# A nanobody against a Janibacter carboxylesterase

The binder covered a patch of exposed strand and neighbouring helix on pimeloyl-ACP methyl ester carboxylesterase from Janibacter. Nonpolar and aromatic side chains lay across this surface, with acidic ones at its edge. All structures and binding outcomes here came from computation, and none was measured.

Target sequence: MTDDLTRPVALIGTDPGTPPPGMTTITVSGDDRDQSADSAAVQLAEAAHVVAIGADAPGALSLAARHVEHVVSLVLVDPDVRLDDPVHLTTMDAVTVPTLVIASAPTPDHPVEEAQSIAGGIDNGVFVIIDGSEAPTLVNRPASVIEWASAFMSIAEGLAEARNDLITTVDKS

Starting nanobody (VHH) sequence: QVQLVESGGGLVQVGGSLRLSCVVSGSISSKNIMGWYRQAPGKRREMVADILSNGRTGYAGSVKGRFTISRDNAKKTSYLQMNNVKPEDTGVYYCRLLAYGIYWGQGTQVTVSS

Predicted structure:
Amino acid sequence: MTDDLTRPVALIGTDPGTPPPGMTTITVSGDDRDQSADSAAVQLAEAAHVVAIGADAPGALSLAARHVEHVVSLVLVDPDVRLDDPVHLTTMDAVTVPTLVIASAPTPDHPVEEAQSIAGGIDNGVFVIIDGSEAPTLVNRPASVIEWASAFMSIAEGLAEARNDLITTVDKS
Amino acid sequence: QVQLVESGGGLVQVGGSLRLSCVVSGSISSKNIMGWYRQAPGKRREMVADILSNGRTGYAGSVKGRFTISRDNAKKTSYLQMNNVKPEDTGVYYCRLLAYGIYWGQGTQVTVSS
């Protein structure tokens, strides 16, 4: 990850695997995205940059929307979110933290409309295409994902200087 | 105190080009994100392009290869070069700044005619 970040970076998921260097994993539990978000919030000792991949994206979105004091920024890699469900749209409307969406495009014609729509549905959303790559993007282009995420998180930390709601270790005691 | 003013919109023929500019006034952090969004009548506002203060860029799939975002940090200005425009590019284009909060410009109309 980046050595100049002052906040932890958490990869959250139901089976997140081995994280990239500089991230720690948080294994979430629960039957739906809101329970997964509650599980993640309990485990976050302090506010963090949150990373989620694929099907873990709805839980991370719920975490950012419902537990905003735990989230400095949100990074979604290859997010799998059903945009035809009004609950997902309501959740995205509630996300206020800086949010980066990363997707692969193996060719210029590759459809990325779902990932673009997720980023566009979030007020502070940013969308990045990594050209010549295929999903899973973190597996196939880890350096590119890390470069984008670290640059974004650095900016998000500067933005977070105005926030006084972020959880610290004292608040979780 | 932070204000964003767009310029460069107007009427353009299909296949033509337009260049939009957004000038930021007021004091902003050196680490920020500038972007362009658009809204067609009856649709939600959608992202077009973003550019980080370090120069990294992101694009909506519908504009990739046709539009280019750039910025001049000394002038606090972002640019959207729109090439090979299509009728679906018609809408109001808003610049956005992510720096301590969300700041939006008032919008500039782009109309693509056949």

Numbering runs sequentially along each chain and follows no antibody scheme. The target's strand spanned G125 to I129, and its helical face ran from E147 to L159. Each mutant was made from the incumbent, the best design so far, and compared with it.

## 1. G58->S

With G58->S in CDR2, the binder was predicted to rank above the starting design. Glycine had only grazed the target, whereas serine hydrogen-bonded to the backbone of target I129 and packed against W148. A short hydroxyl side chain plausibly suited this exposed strand edge, although contacts elsewhere also changed. The edit was kept.

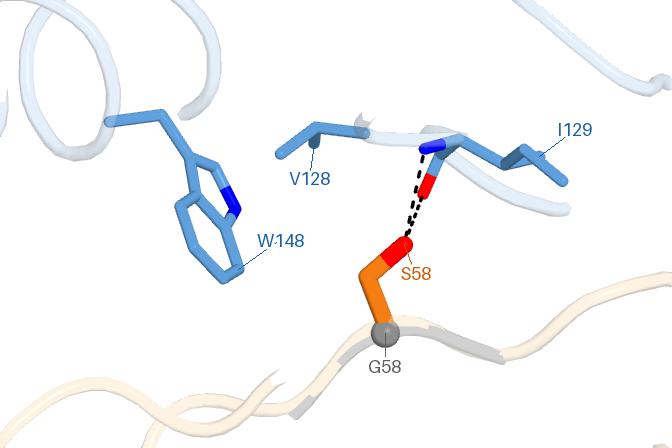
G58->S near target V128, I129 and W148, with the old side chain gray, the new one orange and target residues blue. Here and below, any dashes link polar atoms that lie close in one sampled model; the discussion ignores those that don't recur across predictions.

## 2. R56->N and A99->K

Versus the incumbent, the mutant with R56->N in CDR2 and A99->K in CDR3 was probably the weaker binder. Arginine had lain against target S144, E147 and W148, hydrogen-bonding to S144 and forming a salt bridge with E147. Asparagine offered only a hydrogen bond to E147, while position 99 stayed peripheral. Lost packing may have mattered, but the edits were not separated, and both were dropped.

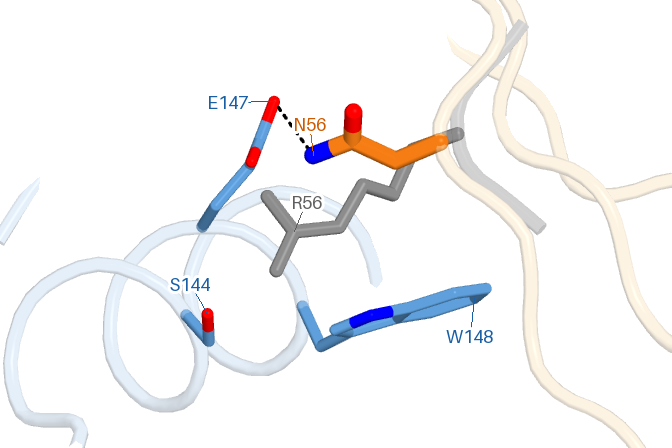
R56->N with target S144, E147 and W148.

## 3. S58->E

For S58->E, the prediction was much poorer binding. Glutamate packed against target V128, I130 and W148 but gave up the hydrogen bond to the I129 backbone. A longer, charged group probably fitted badly among these nonpolar residues. Serine stayed.

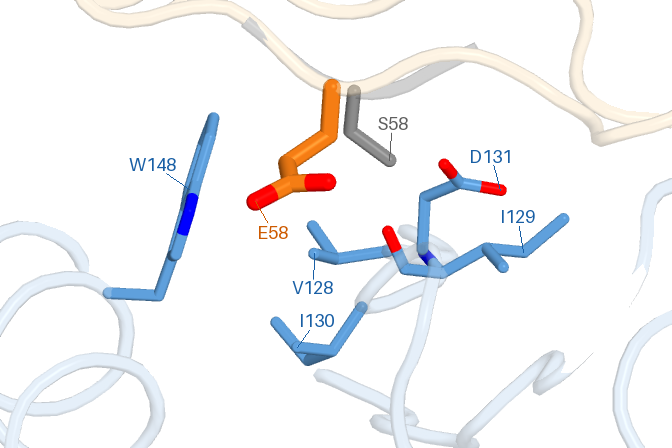
S58->E with target V128, I129, I130, D131 and W148.

## 4. D50->E

Once the binder took on D50->E in CDR2, its predicted engagement with the target was enhanced. Both acids packed against target W148, so the contacts did not explain the gain. The edit was carried forward.

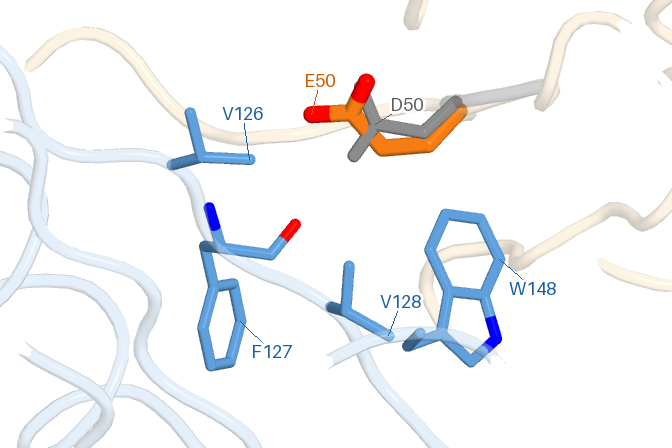
D50->E with target V126, F127, V128 and W148.

## 5. R56->P

With R56->P, the binder likely ranked above the incumbent. Proline kept the packing against target E147 and W148 without the salt bridge, so that charge pair was evidently dispensable. Its ring may also have stiffened CDR2. Proline was retained.

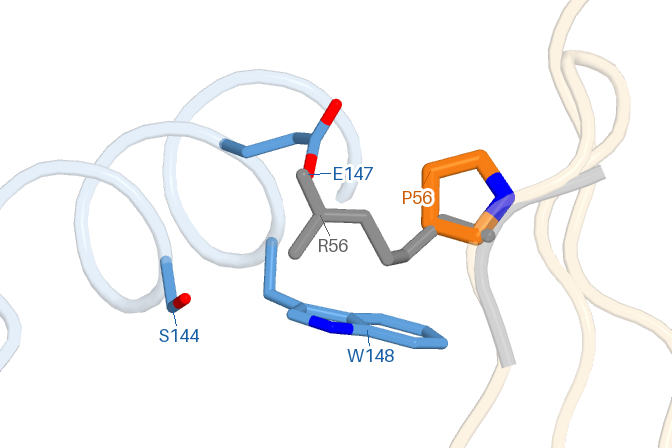
R56->P with target S144, E147 and W148.

## 6. E50->K and L52->Q

Versus the incumbent, the mutant combining E50->K and L52->Q in CDR2 was predicted to be far weaker. Both original residues had packed against target W148, and leucine also against A151. The mutant could not be placed reliably on the target. Reversing a charge and adding an amide beside this nonpolar patch may each have hurt, and neither edit survived.

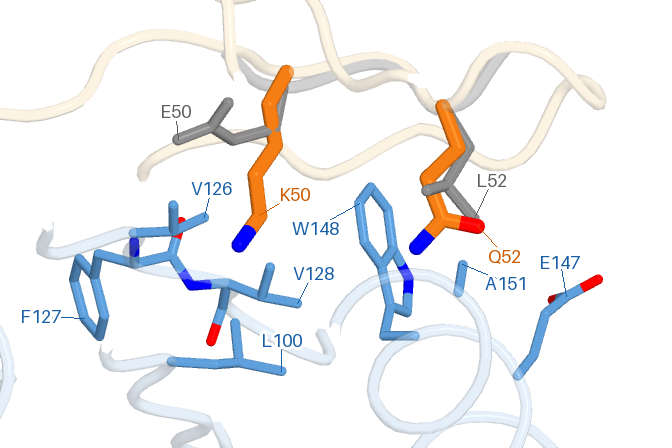
E50->K and L52->Q, overlaid on the earlier pose, near target V126, V128, W148 and A151.

## 7. I33->V, I51->Q, S58->M and Y59->M

The mutant with I33->V in CDR1 and I51->Q, S58->M and Y59->M in CDR2 was computed to bind worse. The pose shifted, and position 33 traded target W148 and I155 for V126. Methionine at 58 packed along the strand but lost the hydrogen bond to I129, while positions 51 and 59, already marginal, made no lasting contact. No single edit could be blamed, and all were discarded.

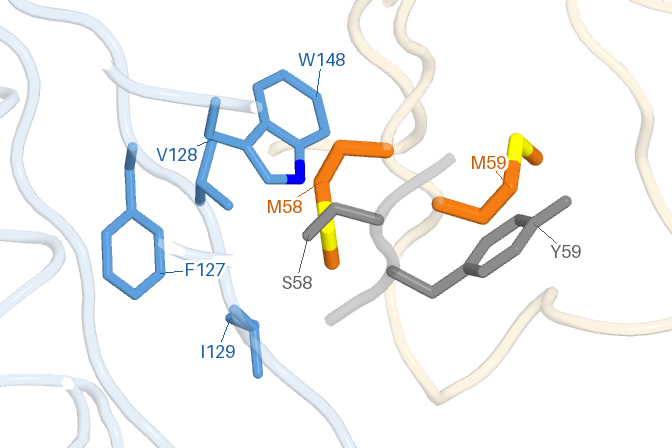
S58->M and Y59->M with target F127, V128, I129 and W148.

## 8. L52->G

When the binder took on L52->G, its modelled engagement was severely impaired. Leucine had covered target W148 and A151, whereas glycine scarcely reached W148, and binder E50 lost that tryptophan too. Removing the side chain probably left a gap and loosened the loop. Leucine stayed.

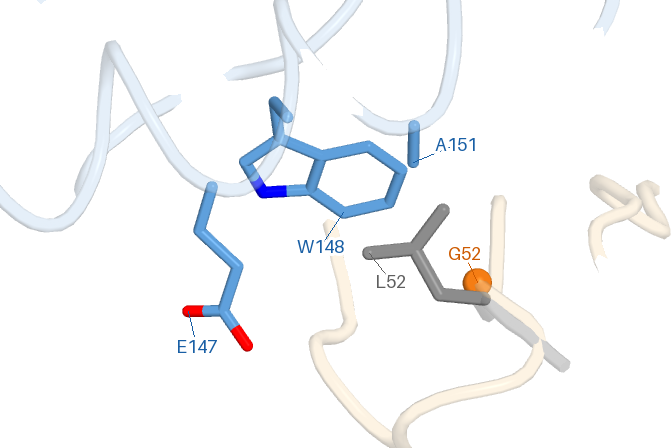
L52->G with target E147, W148 and A151.

## 9. G101->I

With G101->I in CDR3, the binder likely ranked below the incumbent. Both residues only brushed target L159, leaving the loss unexplained by contacts. The loop may have needed glycine's backbone freedom, and the edit was dropped.

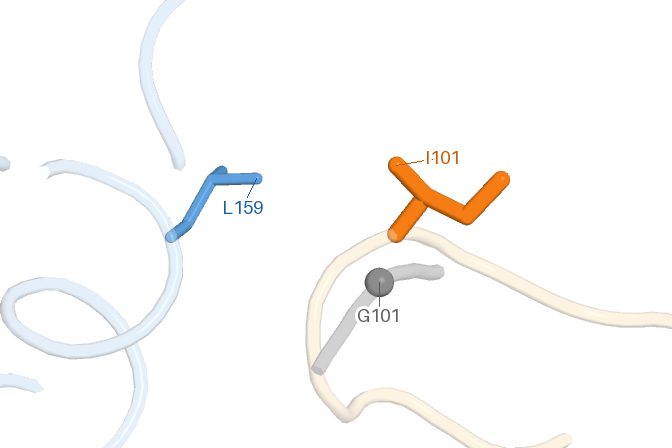
G101->I with target L159.

## 10. I51->K

Versus the incumbent, the I51->K mutant was probably the stronger binder. Lysine, like isoleucine, hardly met target W148. Elsewhere, binder K31, I33 and E50 gained packing against target I155, F152 and V126 respectively, while framework M47 lost I129. The benefit therefore seemed indirect. Lysine was kept.

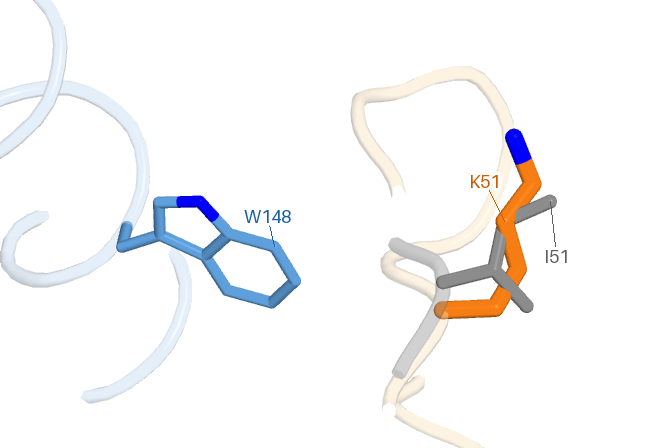
I51->K with target W148.

## 11. L52->P and A99->M

For L52->P with A99->M, the prediction was better binding. Proline held on to target W148 but lost A151, and methionine remained at the fringe near L159. Binder M47 gained packing on the strand, while L98 lost some on the helix. Unlike glycine, proline could both cover tryptophan and restrain the loop, though its contribution was not isolated. Both edits went forward.

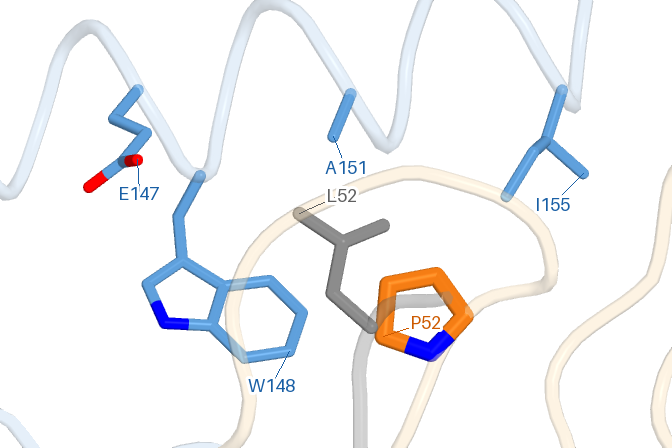
L52->P with target E147, W148, A151 and I155.

## 12. N32->G, I33->L, E50->V and I102->N

Once the binder took on N32->G and I33->L in CDR1, E50->V in CDR2 and I102->N in CDR3, its predicted engagement was enhanced. Position 32 stayed marginal, and leucine at 33 kept target V126 and I155 but lost F152. Valine at 50 packed against V126 and W148, where glutamate had met V126 and V128, plausibly sparing the cost of burying a charge.

Position 102 exchanged its contacts with target N124 for a hydrogen bond to the D123 backbone, and binder R96 gained bonds to the backbone of D123 and G125. Credit belonged to the set, which was kept whole.

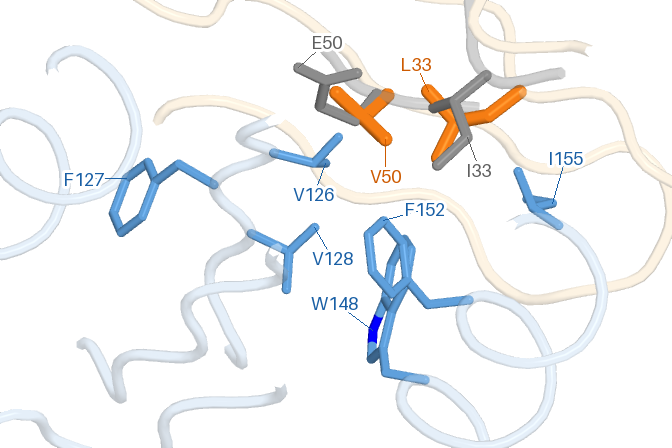
E50->V and I33->L with target V126, V128, W148, F152 and I155.

## 13. L98->Q

With L98->Q in CDR3, the binder was expected to rank below the incumbent. Leucine had packed against target I155 and L159. Glutamine instead met V126 and hydrogen-bonded to the G125 backbone, while binder L33 and V50 lost packing. The new bond apparently did not repay the lost nonpolar contact, so leucine remained.

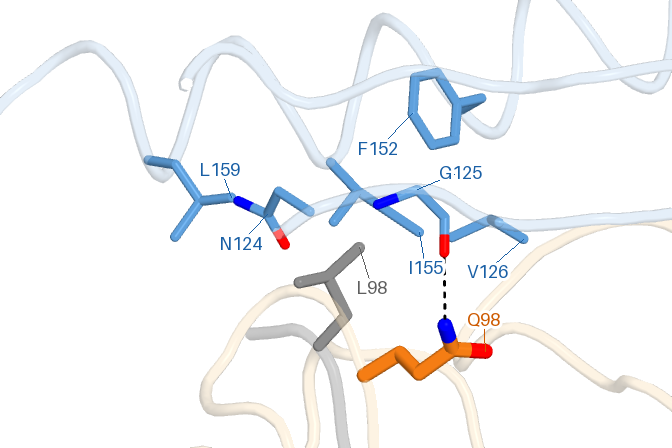
L98->Q with target G125, V126, I155 and L159.

## 14. V50->L and P56->R

Versus the incumbent, the mutant with V50->L and P56->R was probably a far weaker binder. Valine had rested on target V126 and W148, and proline on E147 and W148, but the mutant yielded no dependable pose. Arginine had been accommodated earlier, so crowding by leucine was one possibility, though it was not tested alone. Both edits were rejected.

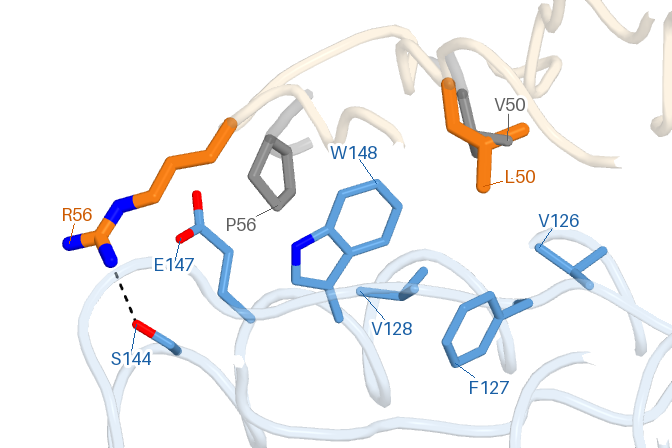
V50->L and P56->R with target V126, V128, E147 and W148.

## 15. S58->F and R96->M

For S58->F with R96->M in CDR3, the prediction was much worse binding. Serine had bonded to the target backbone at I129, and arginine at D123 and G125. Neither new side chain could donate such bonds, and no trustworthy pose emerged. Losing anchors at both ends of the strand was a plausible cause. The incumbent stood.

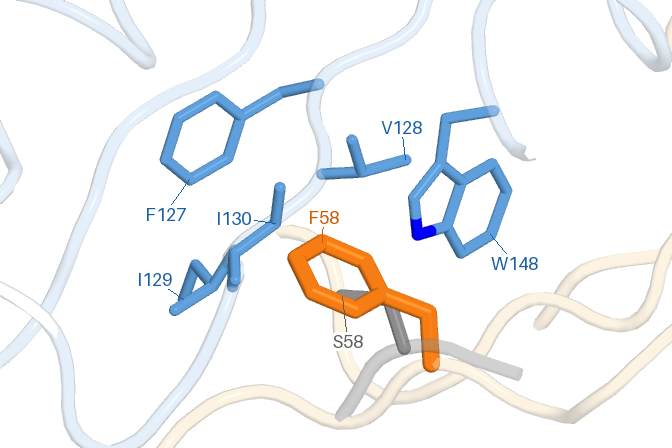
S58->F, overlaid on the earlier pose, near target V128, I129, I130 and W148.

## 16. L98->W

When the binder took on L98->W, its computed engagement was impaired. Tryptophan kept target I155 and L159, added P98, V126 and F152, and hydrogen-bonded to N124. However, binder L33 and V50 lost target V126, and R96 lost its bond to D123. The large ring seemed to gain contacts at its neighbours' expense, and it was not kept.

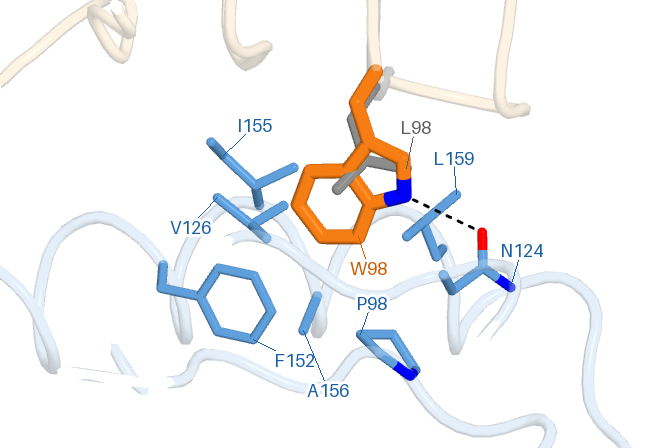
L98->W with target P98, N124, V126, F152, I155 and L159.

## 17. L33->F, R96->F, G101->R and N102->R

With L33->F, R96->F, G101->R and N102->R, the binder likely ranked far below the incumbent. Phenylalanine at 33 spread onto target W148, A151 and F152, while phenylalanine at 96 replaced backbone hydrogen bonds with packing on V126. Arginine at 102 bonded to the target backbone from I122 to G125, and position 101 stayed marginal. Binder V50 lost V126 and W148, and L98 lost I155. Added bulk may have disrupted the fit, but no edit was isolated, and none was retained.

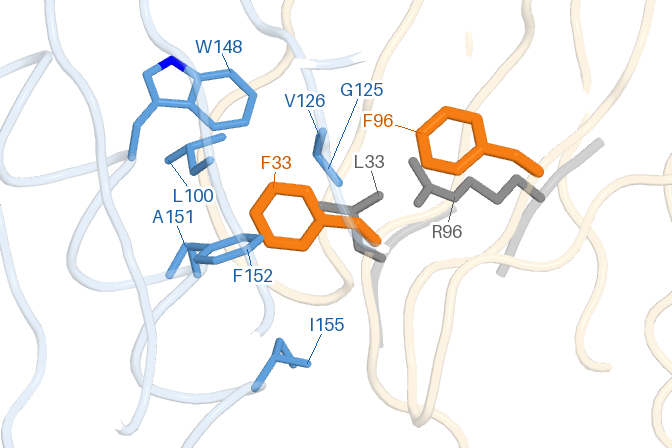
L33->F and R96->F with target G125, V126, W148, A151, F152 and I155.

## What the target wanted

The best design was mutant 12, predicted to bind far better than the start, with a confidently modelled interface. It carried N32->G, I33->L, D50->V, I51->K, L52->P, R56->P, G58->S, A99->M and I102->N.

Final sequence: QVQLVESGGGLVQVGGSLRLSCVVSGSISSKGLMGWYRQAPGKRREMVAVKPSNGPTSYAGSVKGRFTISRDNAKKTSYLQMNNVKPEDTGVYYCRLLMYGNYWGQGTQVTVSS

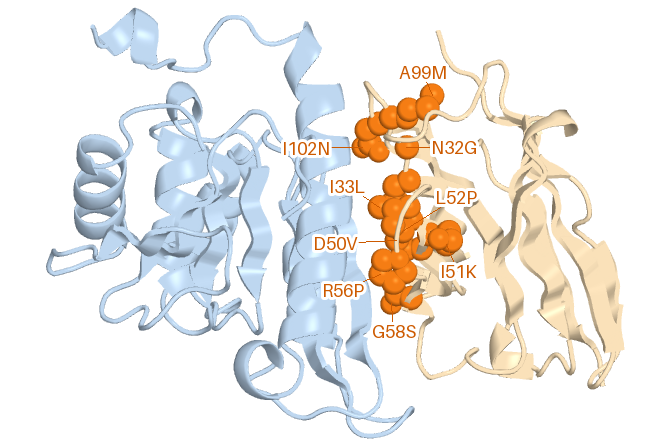
The final complex, with the target pale blue, the binder pale orange and side chains that differ from the start as orange spheres.

The predictions favored compact nonpolar side chains over the target's greasy centre. Binder V50, P52 and P56 surrounded target W148, L33 bridged V126 and I155, and L98 covered I155 and L159. They also favored hydrogen-bond donors facing exposed target backbone, with binder S58 at I129, R96 at D123 and G125, and N102 at D123. The framework supplied M47 against target Q116, F127 and I129, and a salt bridge from K64 to D131.

The predictions disfavored glycine at binder position 52, glutamate at 58, glutamine or tryptophan at 98, and isoleucine at 101. Combinations that removed R96 or put larger residues at 58 also fared poorly. Overall, the models preferred snug, medium-sized packing flanked by backbone hydrogen bonds to extra bulk that displaced existing contacts.